Scientist: The target is the bacterial nitrogen regulatory protein P-II: MYLLIAVINNEQVLEDLVTGWIDMGITEATVAETTDLLQLISNNIPIFAGFRTMTTGGSTHNKTIFTAVEDKELLEKATGFIQSLFRQTGKPSQGFYFVVPLVDKGALGLEAL

The starting antibody Fv, numbered sequentially along each chain, is: VH: EVQLLESGGGLVQPGGSLRLSCAASGFTISDNSMSWVRQAPGKGLEWVSAISLIGDKTYYADSVKGRFTISRDNSKNTLYLQMNSLRAEDTAVYYCAKGFFFLGYWGQGTLVTVSS VL: DIQMTQSPSSLSASVGDRVTITCRASQSVNGFLNWYQQKPGKAPKLLIYAASLLQSGVPSRFSGSGSGTDFTLTISSLQPEDFATYYCQQSTIRSPITFGQGTKVEIK

Co-folded model of the target and the binder:
Amino acid sequence: MYLLIAVINNEQVLEDLVTGWIDMGITEATVAETTDLLQLISNNIPIFAGFRTMTTGGSTHNKTIFTAVEDKELLEKATGFIQSLFRQTGKPSQGFYFVVPLVDKGALGLEAL
Amino acid sequence: EVQLLESGGGLVQPGGSLRLSCAASGFTISDNSMSWVRQAPGKGLEWVSAISLIGDKTYYADSVKGRFTISRDNSKNTLYLQMNSLRAEDTAVYYCAKGFFFLGYWGQGTLVTVSS
Amino acid sequence: DIQMTQSPSSLSASVGDRVTITCRASQSVNGFLNWYQQKPGKAPKLLIYAASLLQSGVPSRFSGSGSGTDFTLTISSLQPEDFATYYCQQSTIRSPITFGQGTKVEIK
Repeated sequence: MYLLIAVINNEQVLEDLVTGWIDMGITEATVAETTDLLQLISNNIPIFAGFRTMTTGGSTHNKTIFTAVEDKELLEKATGFIQSLFRQTGKPSQGFYFVVPLVDKGALGLEAL
Repeated sequence: EVQLLESGGGLVQPGGSLRLSCAASGFTISDNSMSWVRQAPGKGLEWVSAISLIGDKTYYADSVKGRFTISRDNSKNTLYLQMNSLRAEDTAVYYCAKGFFFLGYWGQGTLVTVSS
Repeated sequence: DIQMTQSPSSLSASVGDRVTITCRASQSVNGFLNWYQQKPGKAPKLLIYAASLLQSGVPSRFSGSGSGTDFTLTISSLQPEDFATYYCQQSTIRSPITFGQGTKVEIK
């Protein structure tokens, strides 16, 4: 069981990513608004504002997606899909992802999702 | 269990209009992308239209663009295909399917016949 | 548009035979290729998604492989219930969804 964390700087690619993952049966992802370190520096120190353009293509923030993936084969297809989507943009520095072994997870509330 | 049930097919004259419905159960239609795929008698599969999960973006095959409109009613958990300016080549079994990149679940189809 | 060409258009095989169906895309689809089975008078059924992942409930005698432009569906030991037409389908971001023309598998 794995935790996949994807940091996505491109809103259009995010929509396509979520669409493909839901089709694959990855339906329990969580999305958060995030800011990377270099983006934080360029937002707060005007002489570094050009870094924001280089790192995000002009976007002021990014999105981070968290999802548990139960098996390795599905994980490899999920990450392959991310890589294929970003290759098609032709742009560098559009995001990154981490894969972490997941020891345990639990649903909170009346029934699991 | 995921189930899709198409309805609204029938015989219609060229130039006429018809609205297909696809009732979904076992999942929430607003949380998923949905597609229409058709199959002319004795022919292969042809993708017709899709509606994206996000932003309700709609997509159409060139053969139907401007004549067909995909939509959904989330309160009824139902997908629609409004077909206008129908032609003989639109005669087919129309399937609704759950998905956009992967069509994992299909209905049984509804026959649309555009009279010759 | 990305054109999908299946080969062969039809084949006849005996129960127990290994059957291979190929699908070729006019442009790279990077493994975003699916395989469907359709029996006469029935809706299509997804067999393989993302080139090589088996859909739930599909027998393990079905397998998919390939990348880029060239893909294969293999049935390792053909069974009587595998008499059907098989379609490949691509769904890249930059192209409308397209299906191959189909491959009819007939049991001798």

Colleague: All structures and outcomes here come from computer prediction, and none is confirmed by experiment.

Scientist: The first mutant combines VH I54V with VL N30D and T92Y. How does it fare?

Colleague: It is favored by the calculation and becomes the parent sequence. In CDR-L1, VL N30 only rests against target S84, whereas D30 adds a hydrogen bond to it and a salt bridge to target R87. In CDR-L3, VL Y92 reaches target Q88, where threonine had no steady partner. The smaller VH V54 keeps target E15 but lets go of V18. The new charge pair plausibly helps, though the changes can't be judged separately.

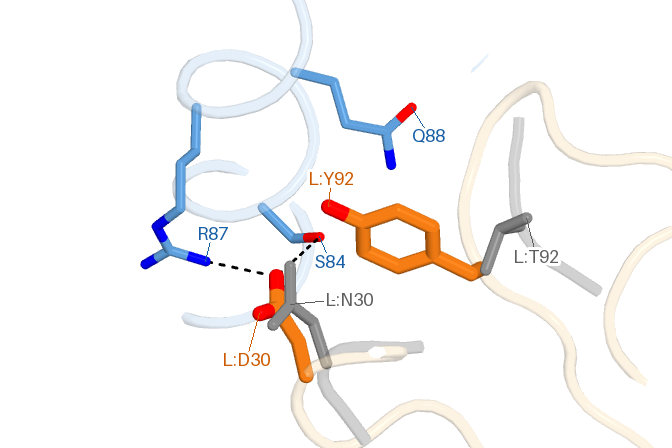
VL N30D and T92Y with target S84, R87 and Q88, showing old side chains in gray, new ones in orange and target residues in blue. The close-ups each come from a single predicted structure, whose polar contacts are dashed; the discussion ignores those that don't recur across predictions.

Scientist: What about VL G31H with I93S?

Colleague: The calculation sees essentially no difference, so the parent sequence stays. VL H31 only grazes target S84 and R87. VL S93 gives up the isoleucine's contacts with target D16, F81, L85 and Q88, so either those matter little or the histidine compensates.

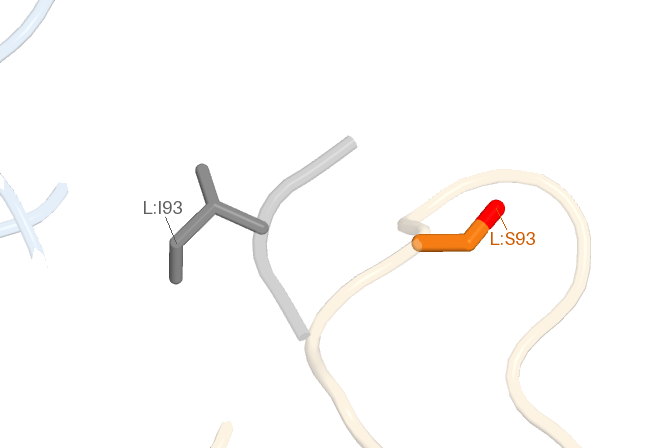
VL I93S, with the old binder laid onto the new pose and no target residue close enough to be drawn.

Scientist: And VL L53F alone?

Colleague: That mutant is expected to be a weaker binder and is dropped. In CDR-L2, the leucine lies against target E73, L74 and K77, while the ring meets E76 and K77. Target K77 loses its hydrogen bonds to VL A50 and S52 and gains one to VL Y49. The bond between VL D30 and target S84 also goes, so the bulkier residue may unsettle the surrounding fit.

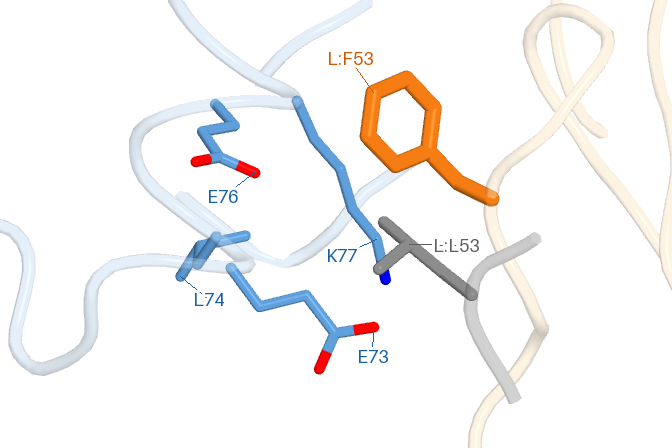
VL L53F with target E73, L74, E76 and K77.

Scientist: Suppose VL G31H, L53F and I97Q come together.

Colleague: The calculation favors this combination, and all three changes carry forward. VL H31 now hydrogen-bonds to target R87, which glycine did not reach. VL F53 retains only target K77, whose hydrogen bond now goes to the VL L54 backbone instead of A50 and S52. VL 97 has no steady target contact before or after. Since L53F alone is disfavored, context evidently matters, but no single change can take the credit.

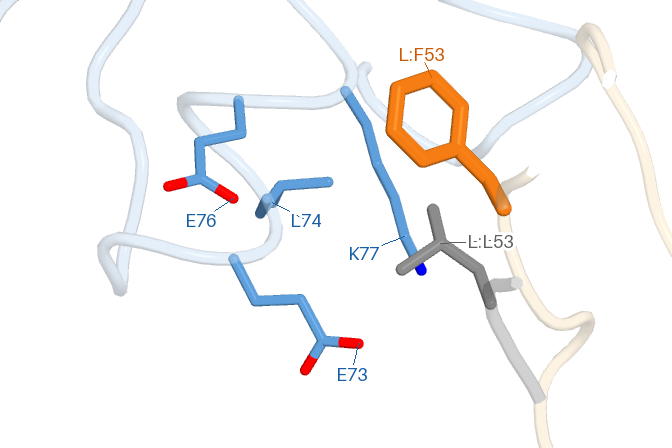
VL L53F with target E73, L74, E76 and K77.

Scientist: What happens with VH G99Y, F101Y and F102Y in CDR-H3?

Colleague: They are strongly disfavored, and the model cannot place the antibody reliably. In the parent sequence, which stays, VH F101 sits against target D16, T19 and F81, and VH F102 against G20, D23, M24 and F81. Both backbones hydrogen-bond to target D23, which VH G99 just brushes. Added hydroxyls or bulk in place of glycine could disrupt this close fit, but that is only an inference.

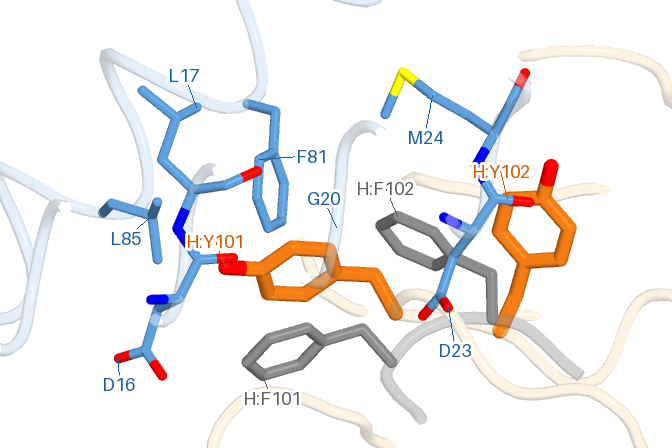
VH F101Y and F102Y, laid onto the earlier design's pose, with target D16, L17, G20, D23, M24, F81 and L85.

Scientist: How about VH F100G with VL H31Q and R94Q?

Colleague: Weaker binding is expected, so these are left behind. VH G100 keeps the backbone bond to target D23 but has no ring to cover T19. VL Q31 loses the hydrogen bond to target R87. Neutral VL Q94 loses arginine's salt bridge to target D16 and its hydrogen bond to Q88. Any of these losses could contribute.

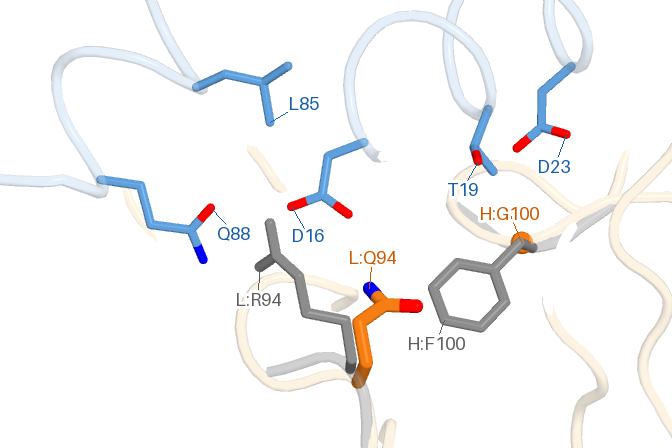
VH F100G and VL R94Q with target D16, T19, D23, L85 and Q88.

Scientist: And VH G99N with VL Y92D?

Colleague: The calculation heavily disfavors the pair and finds no trustworthy binding arrangement, so neither is kept. VL Y92D removes a ring that lies against target Q88, and VH G99N adds a side chain near target D23. Both mutants that replace this glycine lose a reliable pose, suggesting the loop needs its small size or flexibility, though each carries other changes too.

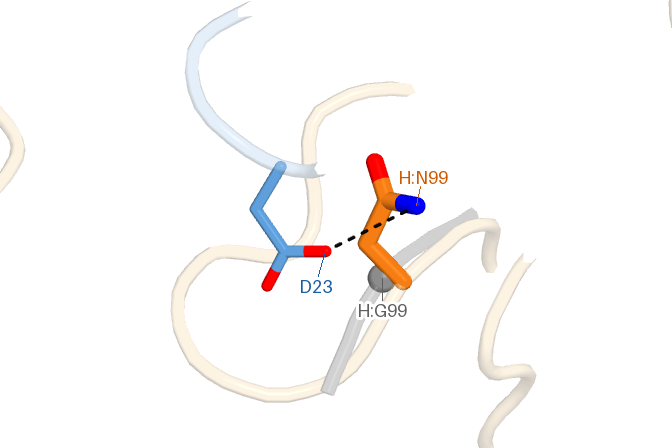
VH G99N with target D23.

Scientist: What does VH N32M do in CDR-H1?

Colleague: It gives an expected weaker binder and is discarded. The asparagine only skims target I22, while methionine settles against it. That looks like a sensible hydrophobic pairing, and the contacts don't explain the result.

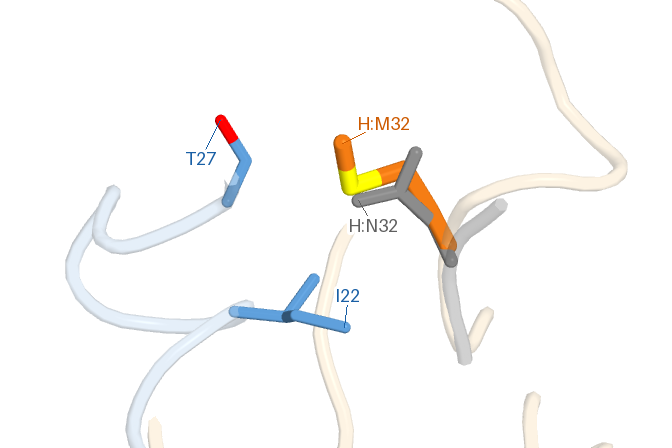
VH N32M with target I22 and T27.

Scientist: What about VH F101H?

Colleague: A much weaker binder is expected, and phenylalanine stays. Histidine holds on to target T19 and the backbone bond to D23, but loses D16 and F81. VL D30 also parts from target S84. A smaller, more polar ring seems a poor substitute against the aromatic target F81.

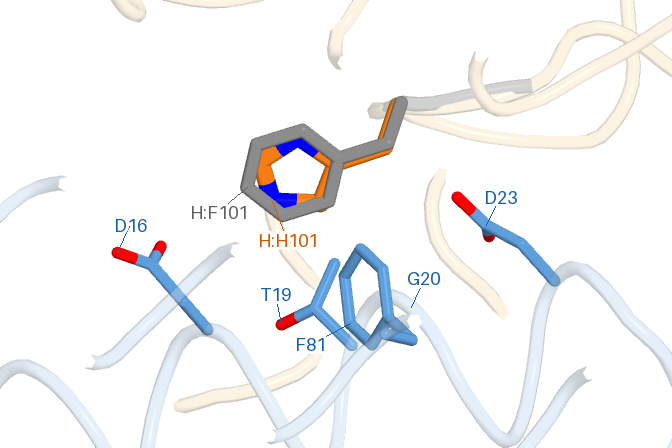
VH F101H with target D16, T19, G20, D23 and F81.

Scientist: Next is VH L53V with VL I93S.

Colleague: This pair is favored by the calculation and enters the parent sequence. In CDR-H2, VH V53 meets target I22 just as leucine does. VL I93 has no steady target contact in this background, so serine has little to lose. VH F101 gains contact with target G20, perhaps reflecting a closer fit, but the contacts don't reveal which change helps.

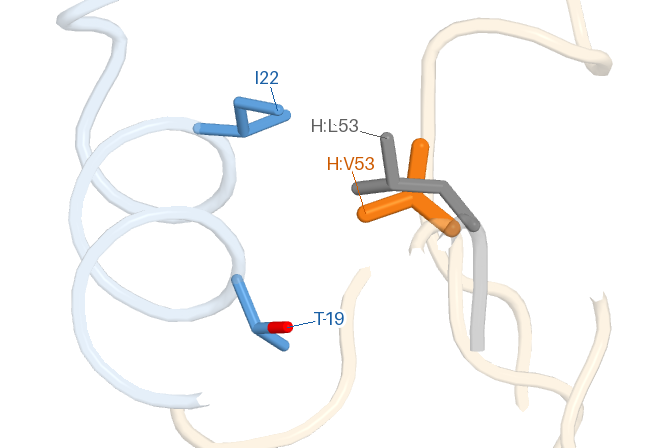
VH L53V with target T19 and I22.

Scientist: How does VH F101H fare in this new background?

Colleague: Again it is strongly disfavored and is not kept. Histidine now hydrogen-bonds to target D16, yet loses G20 and F81, while VL D30 loses its bond to target S84. The new polar interaction apparently cannot replace the nonpolar contact that phenylalanine provides.

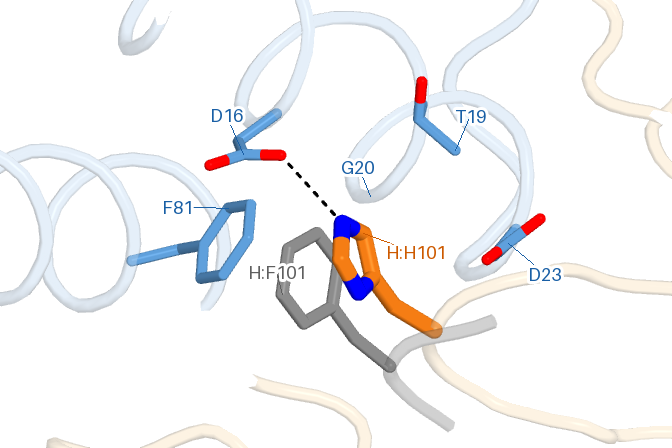
VH F101H with target D16, T19, G20, D23 and F81.

Scientist: What if VL takes D30G, F32P and Y49N?

Colleague: The mutant is expected to bind more weakly, so the parent sequence stands. VL G30 gives up the hydrogen bond to target S84 and the salt bridge to R87. VL F32 covers target F81, S84 and L85, whereas proline makes only glancing contacts. The framework residue VL N49 still bonds to target K77 but loses M24. The stripped CDR-L1 surface is a plausible cause, though it isn't isolated.

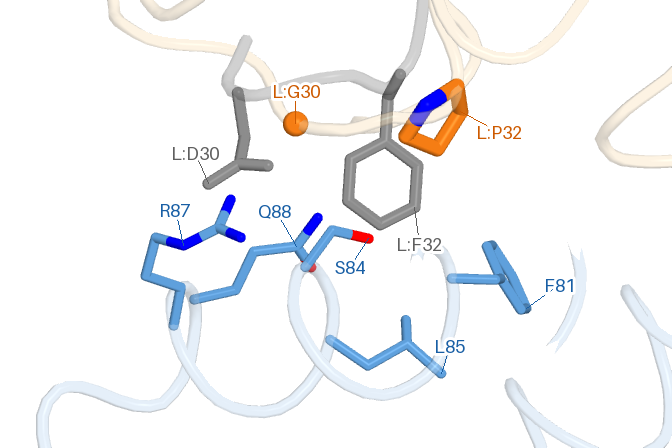
VL F32P and D30G with target F81, S84, L85, R87 and Q88.

Scientist: And VH K57R in CDR-H2?

Colleague: The expected binding is about the same, and lysine stays. It sits at the fringe of target Q12 and E15, while arginine forms a salt bridge with E15. VH F101 meanwhile loses target G20. An extra charge pair need not bring a net gain.

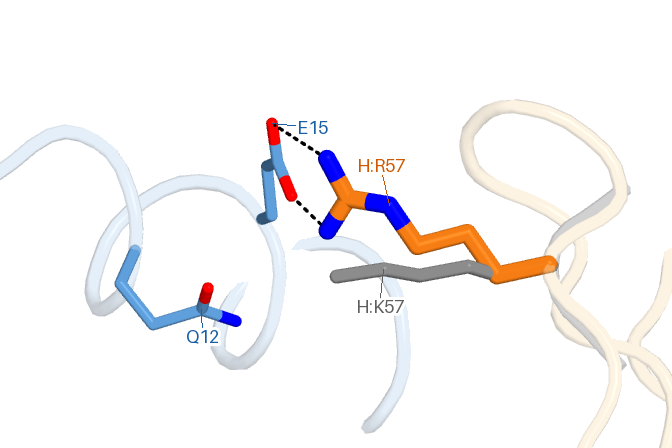
VH K57R with target Q12 and E15.

Scientist: How about VH N32R with VL D30W and F53I?

Colleague: This set is expected to be a far weaker binder and is dropped. VL W30 lies against target S84 and R87 but lacks aspartate's hydrogen bond and salt bridge. VH R32 makes only marginal contact with target I22 and T27, and VL I53 keeps target K77. Elsewhere, VH F102 loses target F81 and VL Y49 loses K77, so the cost may be spread across both chains.

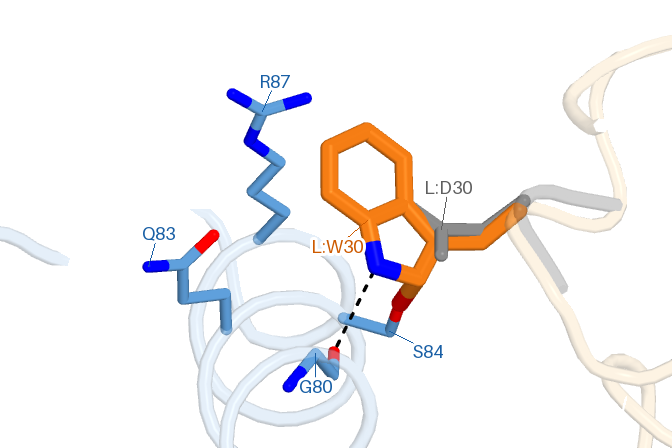
VL D30W, with the old binder laid onto the new pose, and target G80, Q83, S84 and R87.

Scientist: What about VL R94Y by itself?

Colleague: The calculation disfavors it, so arginine remains. Tyrosine only brushes target Q12 and D16, forfeiting the salt bridge to D16 and the hydrogen bond to Q88. As the mutant containing VL R94Q also suggests, a long, positive side chain seems to suit this spot.

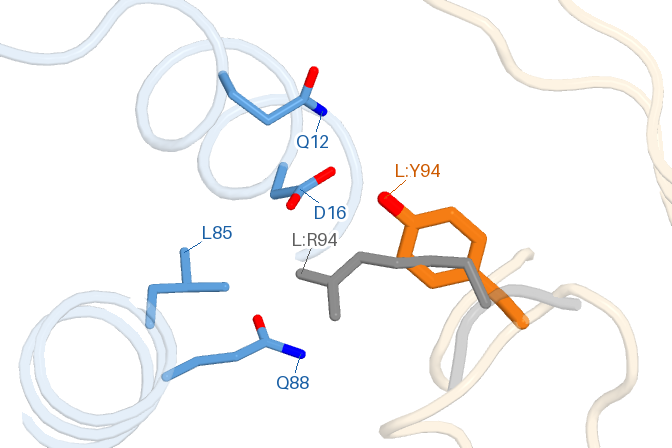
VL R94Y with target Q12, D16, L85 and Q88.

Scientist: And VL D30Q with F53Y?

Colleague: They are disfavored by the calculation and are not carried forward. VL Q30 hydrogen-bonds to the backbone of target R87 and Q88, but loses S84 and the salt bridge to R87. VL Y53 keeps target K77 and adds a bond to the E76 backbone. Those new bonds may be worth less than the aspartate's interactions, although either change could be responsible.

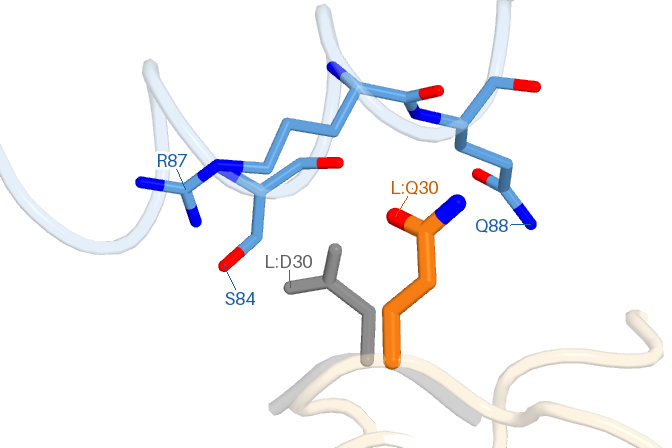
VL D30Q with target S84, R87 and Q88.

Scientist: What does VL Y49G do?

Colleague: It is expected to be a stronger binder and becomes the parent sequence. The tyrosine contacts target M24 and K77 and hydrogen-bonds to K77, whereas glycine has no steady contact. However, VH F102 now reaches target K77, and VL Q55 hydrogen-bonds to it. Removing the ring may give that lysine room to find better partners, even though VH F101 and F102 lose target G20.

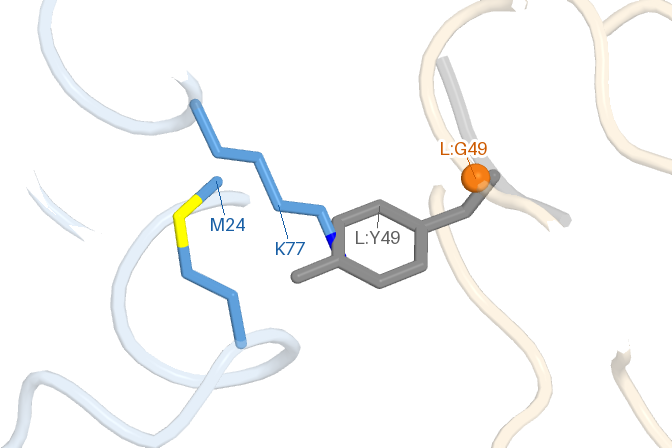
VL Y49G with target M24 and K77.

Scientist: Which design comes out best overall?

Colleague: This last one, which has a confidently predicted interface and is expected to be a far stronger binder than the start. It carries VH L53V and I54V, plus VL N30D, G31H, Y49G, L53F, T92Y, I93S and I97Q: VH: EVQLLESGGGLVQPGGSLRLSCAASGFTISDNSMSWVRQAPGKGLEWVSAISVVGDKTYYADSVKGRFTISRDNSKNTLYLQMNSLRAEDTAVYYCAKGFFFLGYWGQGTLVTVSS VL: DIQMTQSPSSLSASVGDRVTITCRASQSVDHFLNWYQQKPGKAPKLLIGAASFLQSGVPSRFSGSGSGTDFTLTISSLQPEDFATYYCQQSYSRSPQTFGQGTKVEIK

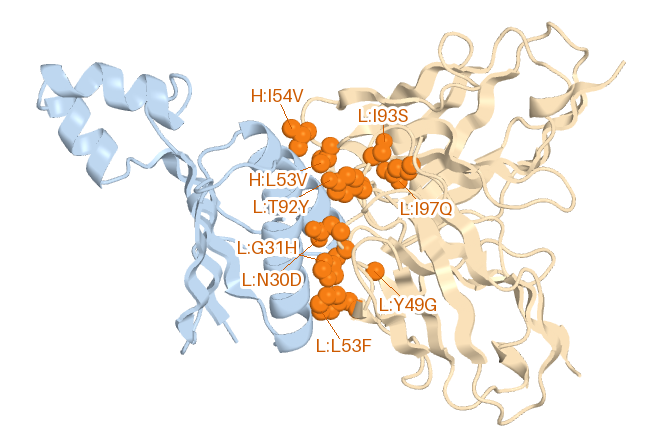
The whole final complex, with the target in pale blue, the binder in pale orange and side chains that differ from the start as orange spheres.

Scientist: So what does this target want from a binder?

Colleague: The predictions favor an aromatic center against its helices. VH F100, F101 and F102 cover target T19, M24 and F81 while their backbones bond to D23, and VL F32 covers target F81, S84 and L85. The evidence is clearest for phenylalanine at VH 101.

Around that center, they favor complementary charges: VL D30 facing target R87, and VL R94 facing target D16. VL H31 adds a hydrogen bond to target R87, and VL Y92 lies against Q88. Valines at VH 53 and 54 suffice near target I22 and V18, and VH 57 accepts lysine or arginine near target E15. Glycine at VL 49 is favored over tyrosine, apparently leaving room for target K77.

The predictions argue against histidine at VH 101, methionine at VH 32 and tyrosine at VL 94. Replacing VH G99 or VL D30 also looks risky, though that evidence comes only from combined changes.